Designing a helical minibinder against a RelE/ParE family toxin

How can a small helical protein hold on to a surface where oily and charged side chains lie side by side? Burying hydrocarbon is generally favorable, but each polar group buried along with it gives up water and needs a new partner. That is the problem posed by our target, a RelE/ParE family toxin of a type II toxin-antitoxin system from an unclassified Caulobacter. The site is mostly helical, with strands along one side.

The target sequence: MSFTVSVSARAQTDVRRLDVQLSAHSPRAAARLGLLLENALDSLVEAPMRGRLVGRTAREINIPFGRSGYIIRYRVSGRRVIVTRIWHGLEDREP

The starting binder, 81 residues long: SKKKEYIEMLQALLKKVKKELENASESEEEIFRSFIRAIRRQIRVVREDDDLEMNVEFFLFFQKRYEELLKEAEEDDDDDE

A model of the two together, with the target as the first chain:
């Protein structure tokens, strides 16, 4: 069963922030993150329930990349997956 | 309509990238395949989503990154001069 995966305005802002931060350090790494992000989004088309539940409806998957990776938070509604937030892994380690 | 015109543009881009995959080097192959998947996903999002302007802008961000990766892969193949 195929789902439509979209990225919310807030998550798009998250991506741009992460891209700016990473590009300042390594433009090549920023480009590779873009590829990994798209591949992760594509993985949710067929298997949206693969992410762990982190609340009533929110789910998360990890993208291994660099030291701490990245986290995609999303929710599933009907046949739609809506990515709501994207964070660098270190952002989630600090309470 | 704007949606139909944009979908037609995406379909043309998809055809172009699929043709480029036919001649892709080993270093380019996964980048082209990922780009094809991204274009197909965008077509589905546009057909089902009400915020066309936001989605177009975000896809352009991904497209730029694919183009950068392809340029790097080409340089790796040819970069002895």
């Amino acid at each position: 069963m195929s789902f439509t995966v979209s990225v919310s305005a807030r998550a798009q802002t998250d991506v741009r922030r992460l891209d700016v931060q990473l590009s300042a350090h390594s433009p090549r790494a920023a480009a590779r993150l873009g590829l990994l992000l798209e591949n992760a989004l594509d993985s949710l088309v067929e298997a949206p329930m693969r992410g762990r539940l982190v609340g009533r409806t929110a789910r998360e998957i990890n993208i291994p990349f660099g030291r701490s990776g990245y986290i995609i938070r999303y929710r599933v509604s009907g046949r739609r997956v809506i990515v709501t937030r994207i964070w660098h892994g270190l952002e989630d380690r600090e309470p | 309509s704007k949606k139909k015109e944009y979908i037609e543009m995406l379909q043309a881009l998809l055809k172009k990238v699929k043709k480029e995959l036919e001649n892709a080097s080993e270093s380019e192959e996964e980048i082209f395949r990922s780009f094809i998947r991204a274009i197909r996903r965008q077509i589905r999002v546009v057909r089902e989503d009400d915020d066309l302007e936001m989605n177009v802008e975000f896809f352009l961000f991904f497209q730029k990154r694919y183009e950068e990766l392809l340029k790097e892969a080409e340089e790796d193949d040819d970069d002895d001069e």

All structures and outcomes here are computational predictions, and none has been measured experimentally. Each variant is made from, and compared with, the best design so far, called the template.

The binder presents its second and third helices to the target. The second runs past the target's Asn39, Glu38 and Asp42 toward the strand residues Thr4 and Val5. The third lies across both helical stretches of the site, reaching from the target's Ala9 to its Arg28.

We begin with tryptophan in place of the binder's Arg41, and the variant ranks far worse. This second-helix arginine hydrogen-bonds to the backbone of the target's Val5, forms a salt bridge with its Glu38 and rests against its Leu41. With tryptophan, the model finds no reliable binding arrangement. A rigid, neutral ring probably cannot do all these jobs.

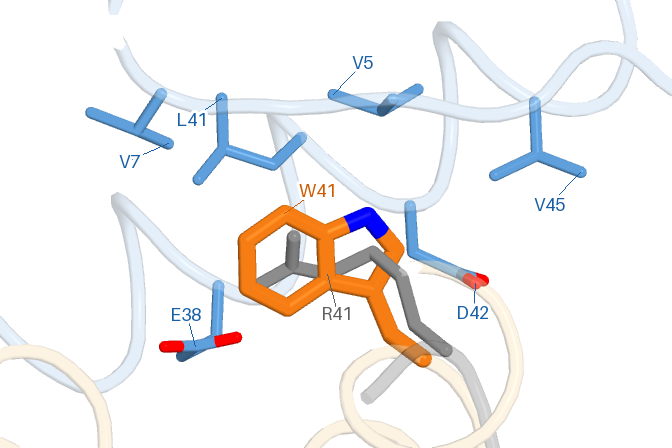
Tryptophan in place of Arg41 near the target's Val5, Glu38 and Leu41, with the old side chain gray, the new one orange and target residues blue. Throughout, dashed lines are the polar contacts of just the one model drawn; the text goes by what most predictions agree on, which may be fewer bonds.

Leucine in place of Phe58, on the binder's third helix, is predicted to be severely damaging. The phenyl ring lies against the target's Val7, Gln12 and Val15, whereas the leucine variant cannot be placed with confidence. Leucine is also hydrophobic, so the likely shortfall is in size and shape.

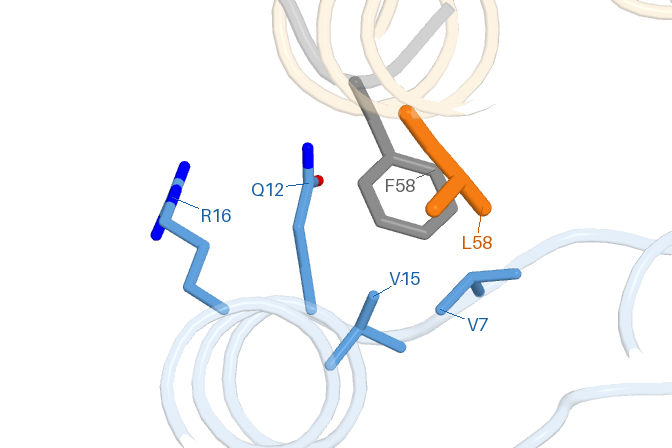
Leucine in place of Phe58, with the target's Val7, Gln12 and Val15.

With lysine in place of the binder's Glu30, the modelled interface deteriorates. The glutamate only grazes the target's Asn39, and lysine finds no lasting partner. Further along the second helix, Arg41 loses its bond to the target's Val5 backbone, so the charge reversal may act indirectly.

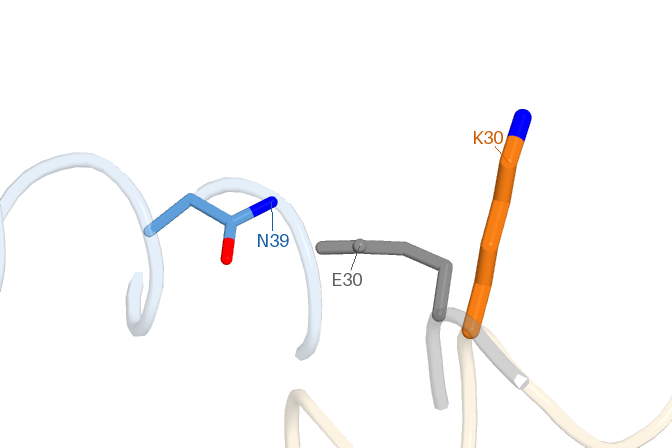
Lysine in place of Glu30, with the target's Asn39.

Phenylalanine in place of the binder's Arg41, together with valine in place of its Arg65, ranks far worse. Arg65, on the third helix, pairs with the target's Asp19, hydrogen-bonds to Ser23 and touches Ala31. Neither replacement can form a salt bridge, and no dependable complex emerges. We cannot divide the blame between the two mutations.

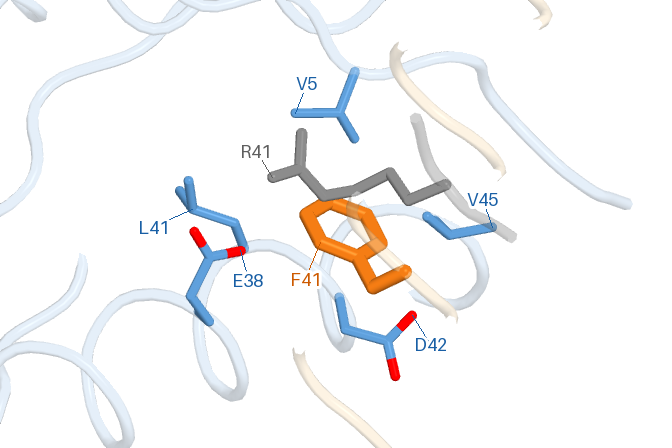
Phenylalanine in place of Arg41, with the target's Val5, Glu38 and Leu41.

Threonine in place of the binder's Val45 is predicted to be damaging. Valine brushes the target's Thr4 and Val5, and threonine only Val5. The binder's Asp49 gains a hydrogen bond to the target's Ser6, but Arg41 and Glu48 lose theirs to Val5 and Thr4, and Met54 leaves Gln12. The added hydroxyl perhaps shifts how the second helix meets the strand.

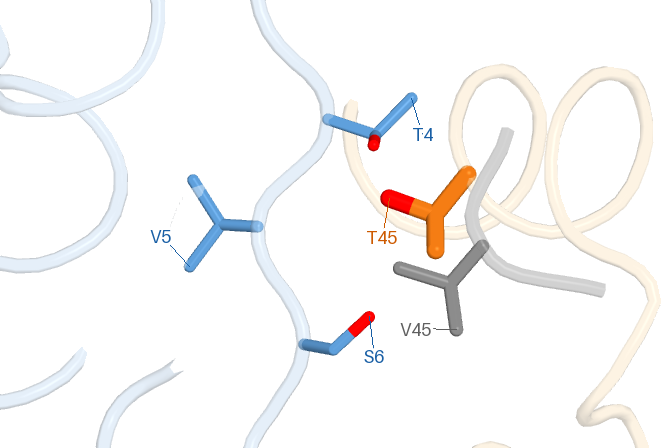
Threonine in place of Val45, with the target's Thr4, Val5 and Ser6.

Next come asparagine in place of the binder's Glu48 and methionine in place of its Arg65, a combination that ranks far worse. Glu48, at the end of the second helix, lies against the target's Thr4 and hydrogen-bonds to it, with a further backbone bond to Arg80. The variant's position on the target is uncertain. Shortening one side chain and neutralizing the other could each contribute.

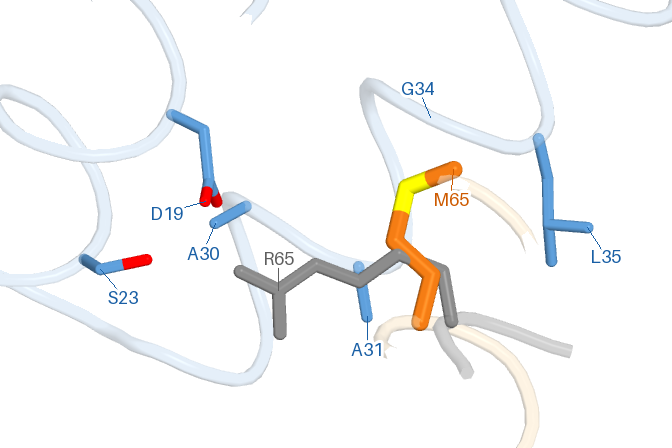
Methionine in place of Arg65, with the target's Asp19, Ser23 and Ala31.

Methionine in place of the binder's Phe58 also ranks far worse, leaving no trustworthy model of the complex. Like leucine, it lacks a broad, flat face, which suggests that the patch formed by the target's Val7, Gln12 and Val15 favors an aromatic ring.

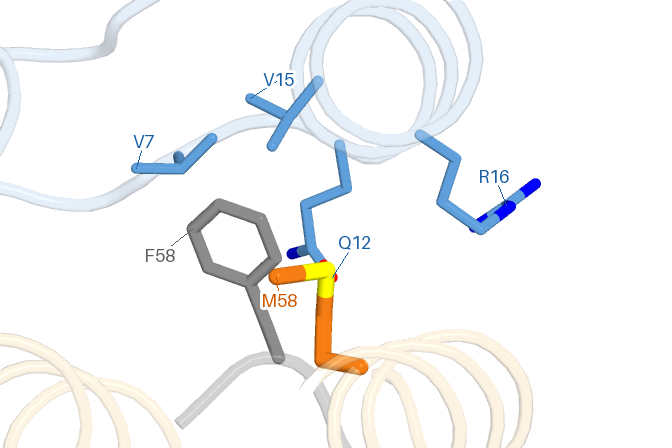
Methionine in place of Phe58, with the target's Val7, Gln12 and Val15.

Asparagine in place of the binder's Ala38 is predicted to be highly damaging. The alanine methyl, on the second helix, sits against the target's Glu38, and with asparagine no convincing arrangement is found. There may be too little room for an amide.

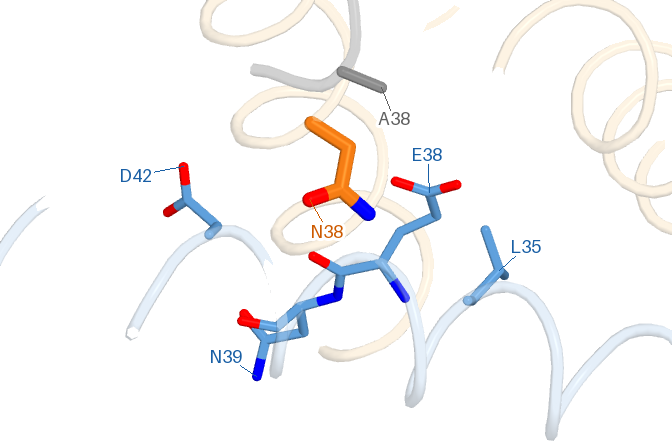
Asparagine in place of Ala38, with the target's Leu35, Glu38 and Asn39.

Serine in place of the same alanine is predicted to be tolerated, ranking about level with the template. It keeps the contact with the target's Glu38 and adds a hydrogen bond to it. Small size thus seems to matter more than polarity, and the new bond may only repay the cost of taking a hydroxyl out of water. Alanine stays.

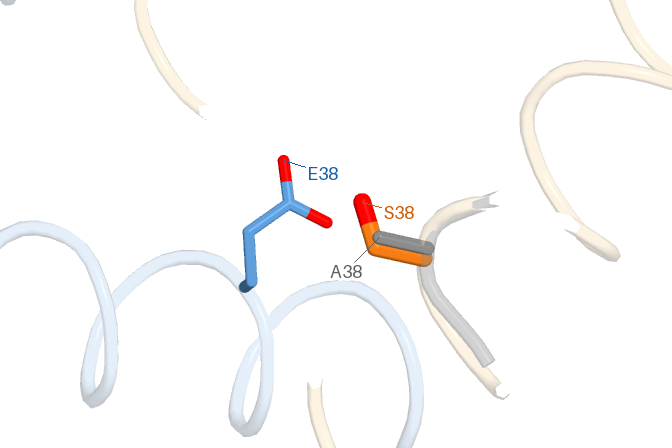
Serine in place of Ala38, with the target's Glu38.

Glycine in place of the binder's Glu48 ranks far worse, and the model cannot settle on a complex. Glycine has no side chain to offer the target's Thr4, and its flexibility may loosen the backbone that bonds to Arg80.

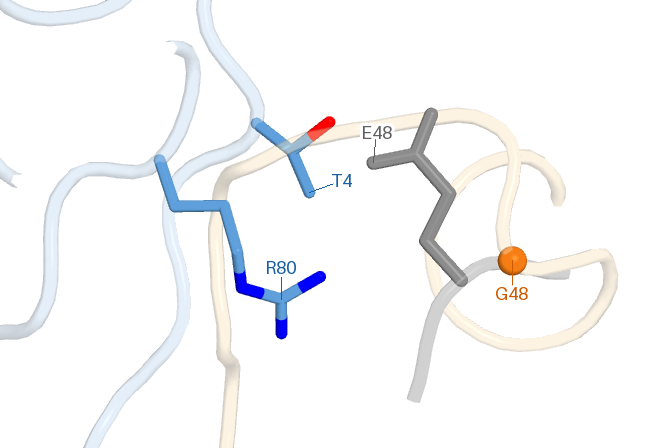
Glycine in place of Glu48, laid onto the template's pose, with the target's Thr4 and Arg80.

With histidine in place of the binder's Arg41, the variant ranks worse. Histidine retains the hydrogen bond to the target's Val5 backbone and nestles against that residue, but gives up the Glu38 salt bridge and the Leu41 contact. Keeping the backbone bond may be why it suffers less than tryptophan, while arginine's reach and charge appear to supply the rest.

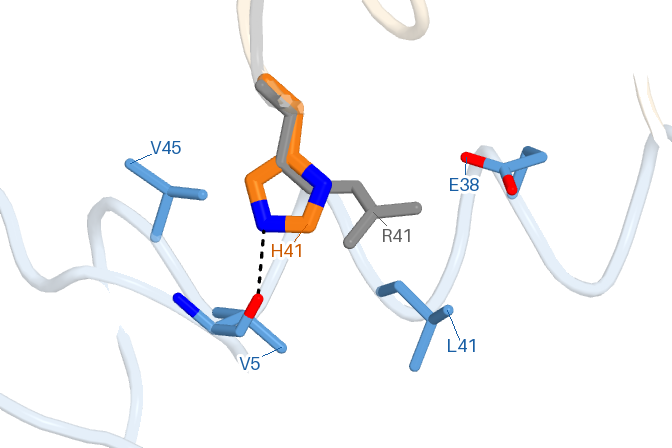
Histidine in place of Arg41, with the target's Val5, Glu38 and Leu41.

Methionine in place of the binder's Arg65, now alone, is predicted to be severely damaging. No reliable complex is obtained. Methionine is long and flexible but cannot pair with the target's Asp19 or bond well to Ser23, which points to a polar requirement. Because this mutation suffices for a large loss, its earlier pairing tells us little about asparagine at position 48.

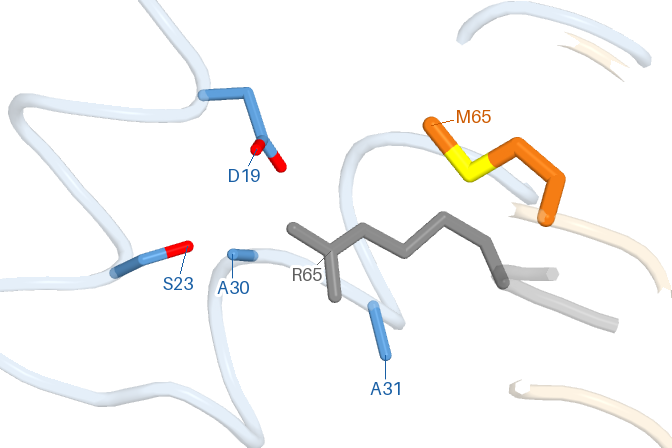
Methionine in place of Arg65, laid onto the template's pose, with the target's Asp19, Ser23 and Ala31.

Methionine in place of the binder's Glu72 improves the modelled interface. On the third helix, glutamate both lies against the target's Arg28 and forms a salt bridge with it, while methionine keeps only the packing. Arginine's hydrocarbon stem plausibly suits a nonpolar neighbor, and the binder's Asp76 is available to meet its charge. This variant becomes the template.

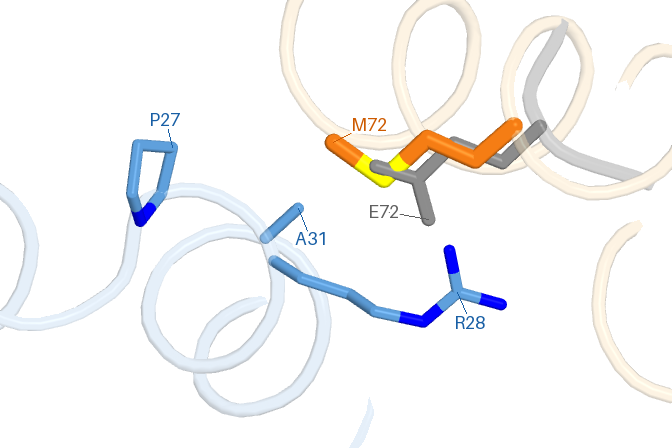
Methionine in place of Glu72, with the target's Pro27, Arg28 and Ala31.

Lysine in place of the binder's Arg65, with glutamine in place of its Glu81, ranks better. Lysine preserves the contacts arginine makes in this template, the salt bridge to the target's Asp19 and the packing against Ala31. Residue 81, at the binder's tail, has no persistent target contact in either form. The contacts do not explain the gain, and neither mutation can claim it alone. Both are carried forward.

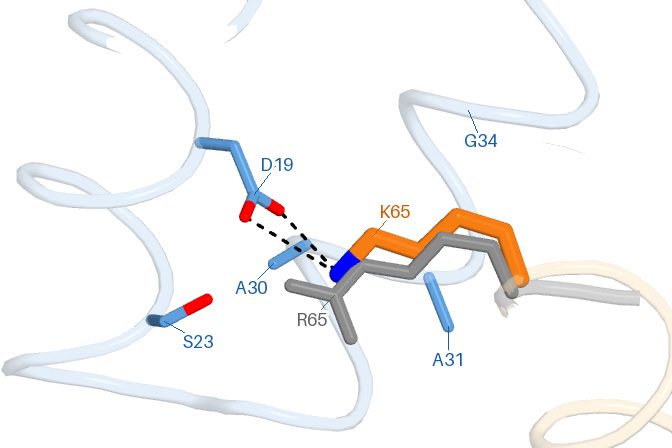
Lysine in place of Arg65, with the target's Asp19, Ser23 and Ala31.

Histidine in place of the binder's Leu69 makes the modelled interface deteriorate sharply. Both side chains reach from the third helix to the target's Ala31, Arg32 and Leu35. Around them, however, the binder's Ile31 and Tyr66 lose Leu35 and its Lys65 loses Ala31, although Met72 gains the target's Pro27. A polar ring seems to unsettle this largely nonpolar cluster.

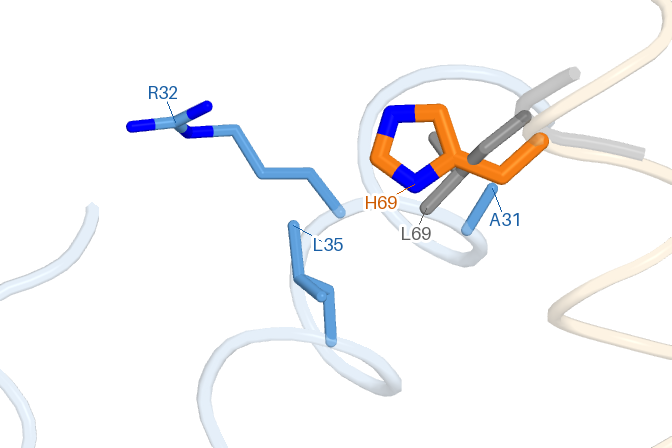
Histidine in place of Leu69, with the target's Ala31, Arg32 and Leu35.

Alanine in place of the binder's Arg37 is predicted to be advantageous. The arginine hydrogen-bonds to the target's Asn39 and makes a salt bridge and close contact with Asp42, which alanine hardly reaches. Lost contacts cannot explain a gain, though alanine favors helices and has no long side chain to immobilize. The mutation joins the template.

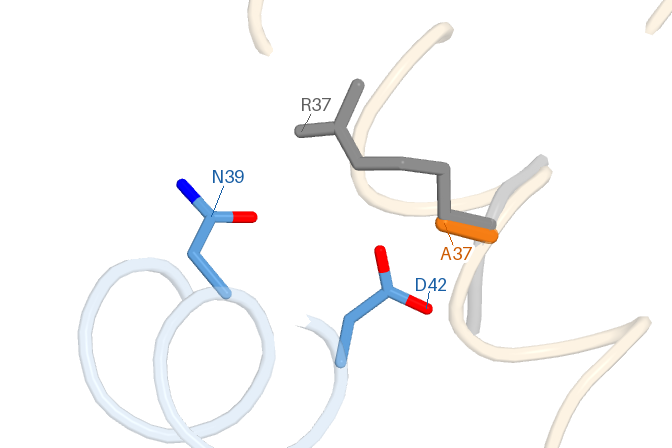
Alanine in place of Arg37, with the target's Asn39 and Asp42.

Histidine in place of Leu69, made on this new template, ranks far worse. It touches the target's Ala31 and Leu35 but loses Arg32. The binder's Lys65 and Tyr66 again lose Ala31 and Leu35, and its Phe62 leaves the target's Glu38. New contacts from the binder's Glu30, Phe61 and Met72 apparently do not compensate.

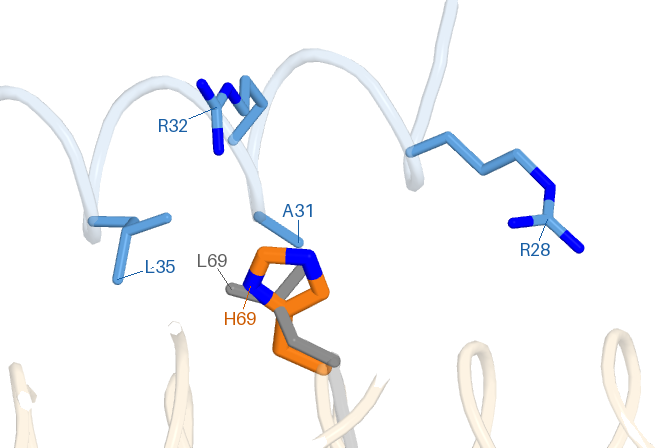
Histidine in place of Leu69, with the target's Ala31, Arg32 and Leu35.

Glycine in place of the binder's Glu48 is predicted to be strongly damaging on this template too. The hydrogen bonds to the target's Thr4 and Arg80 disappear along with the Thr4 packing, leaving a faint touch on Arg80. This supports a role for Glu48 in anchoring the helix to the strands.

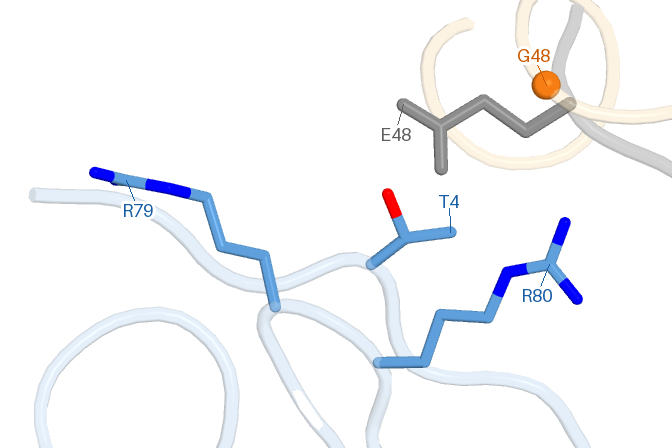
Glycine in place of Glu48, with the target's Thr4, Arg79 and Arg80.

Isoleucine in place of the binder's Ser34 ranks far worse. Both touch the target's Leu35, but serine's hydrogen bond to Asn39 becomes mere packing. The binder's Ala38 loses the target's Glu38, and Arg41 trades its Val5 bond for contacts with Asp42 and the Glu38 backbone. The branched side chain probably displaces the second helix.

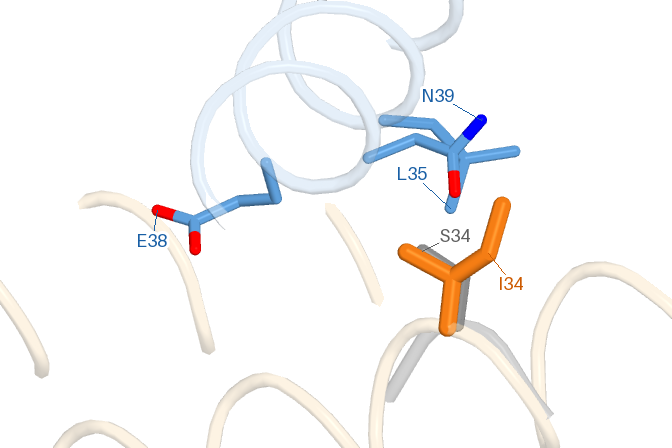
Isoleucine in place of Ser34, with the target's Leu35, Glu38 and Asn39.

The best design overall therefore carries Ala37, Lys65, Met72 and Gln81. It ranks far better than the start, and its interface is predicted with confidence.

Its sequence: SKKKEYIEMLQALLKKVKKELENASESEEEIFRSFIAAIRRQIRVVREDDDLEMNVEFFLFFQKKYEELLKMAEEDDDDDQ

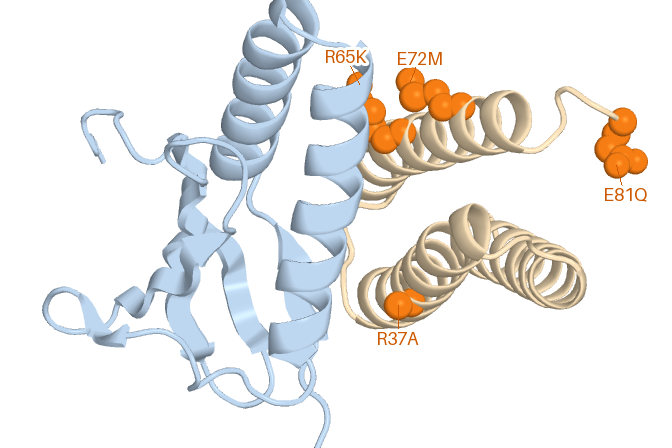
The whole final complex, with the target pale blue, the binder pale orange and side chains that differ from the start as orange spheres.

What does this target want from a binder? On the second helix, the predictions favor a small hydrogen-bonding residue at position 34 for the target's Asn39, alanine or serine at 38, arginine at 41 to span the target's Val5 and Glu38, and glutamate at 48 for its Thr4 and Arg80. On the third, they favor phenylalanine at 58, a positive charge at 65 for the target's Asp19, leucine at 69 over its Ala31 and Leu35, and methionine at 72 beside its Arg28. The binder's Met54, Phe61, Phe62 and Tyr66 add packing and Asp76 a salt bridge, though none was varied.

The predictions argue against bulk at binder positions 34 and 38, rings at 41, glycine at 48, leucine or methionine at 58, a neutral side chain at 65 and histidine at 69, and less strongly against lysine at 30 and threonine at 45. Salt bridges must be judged individually: those from positions 41 and 65 appear worth keeping, while the modelled interface improves without those from 37 and 72.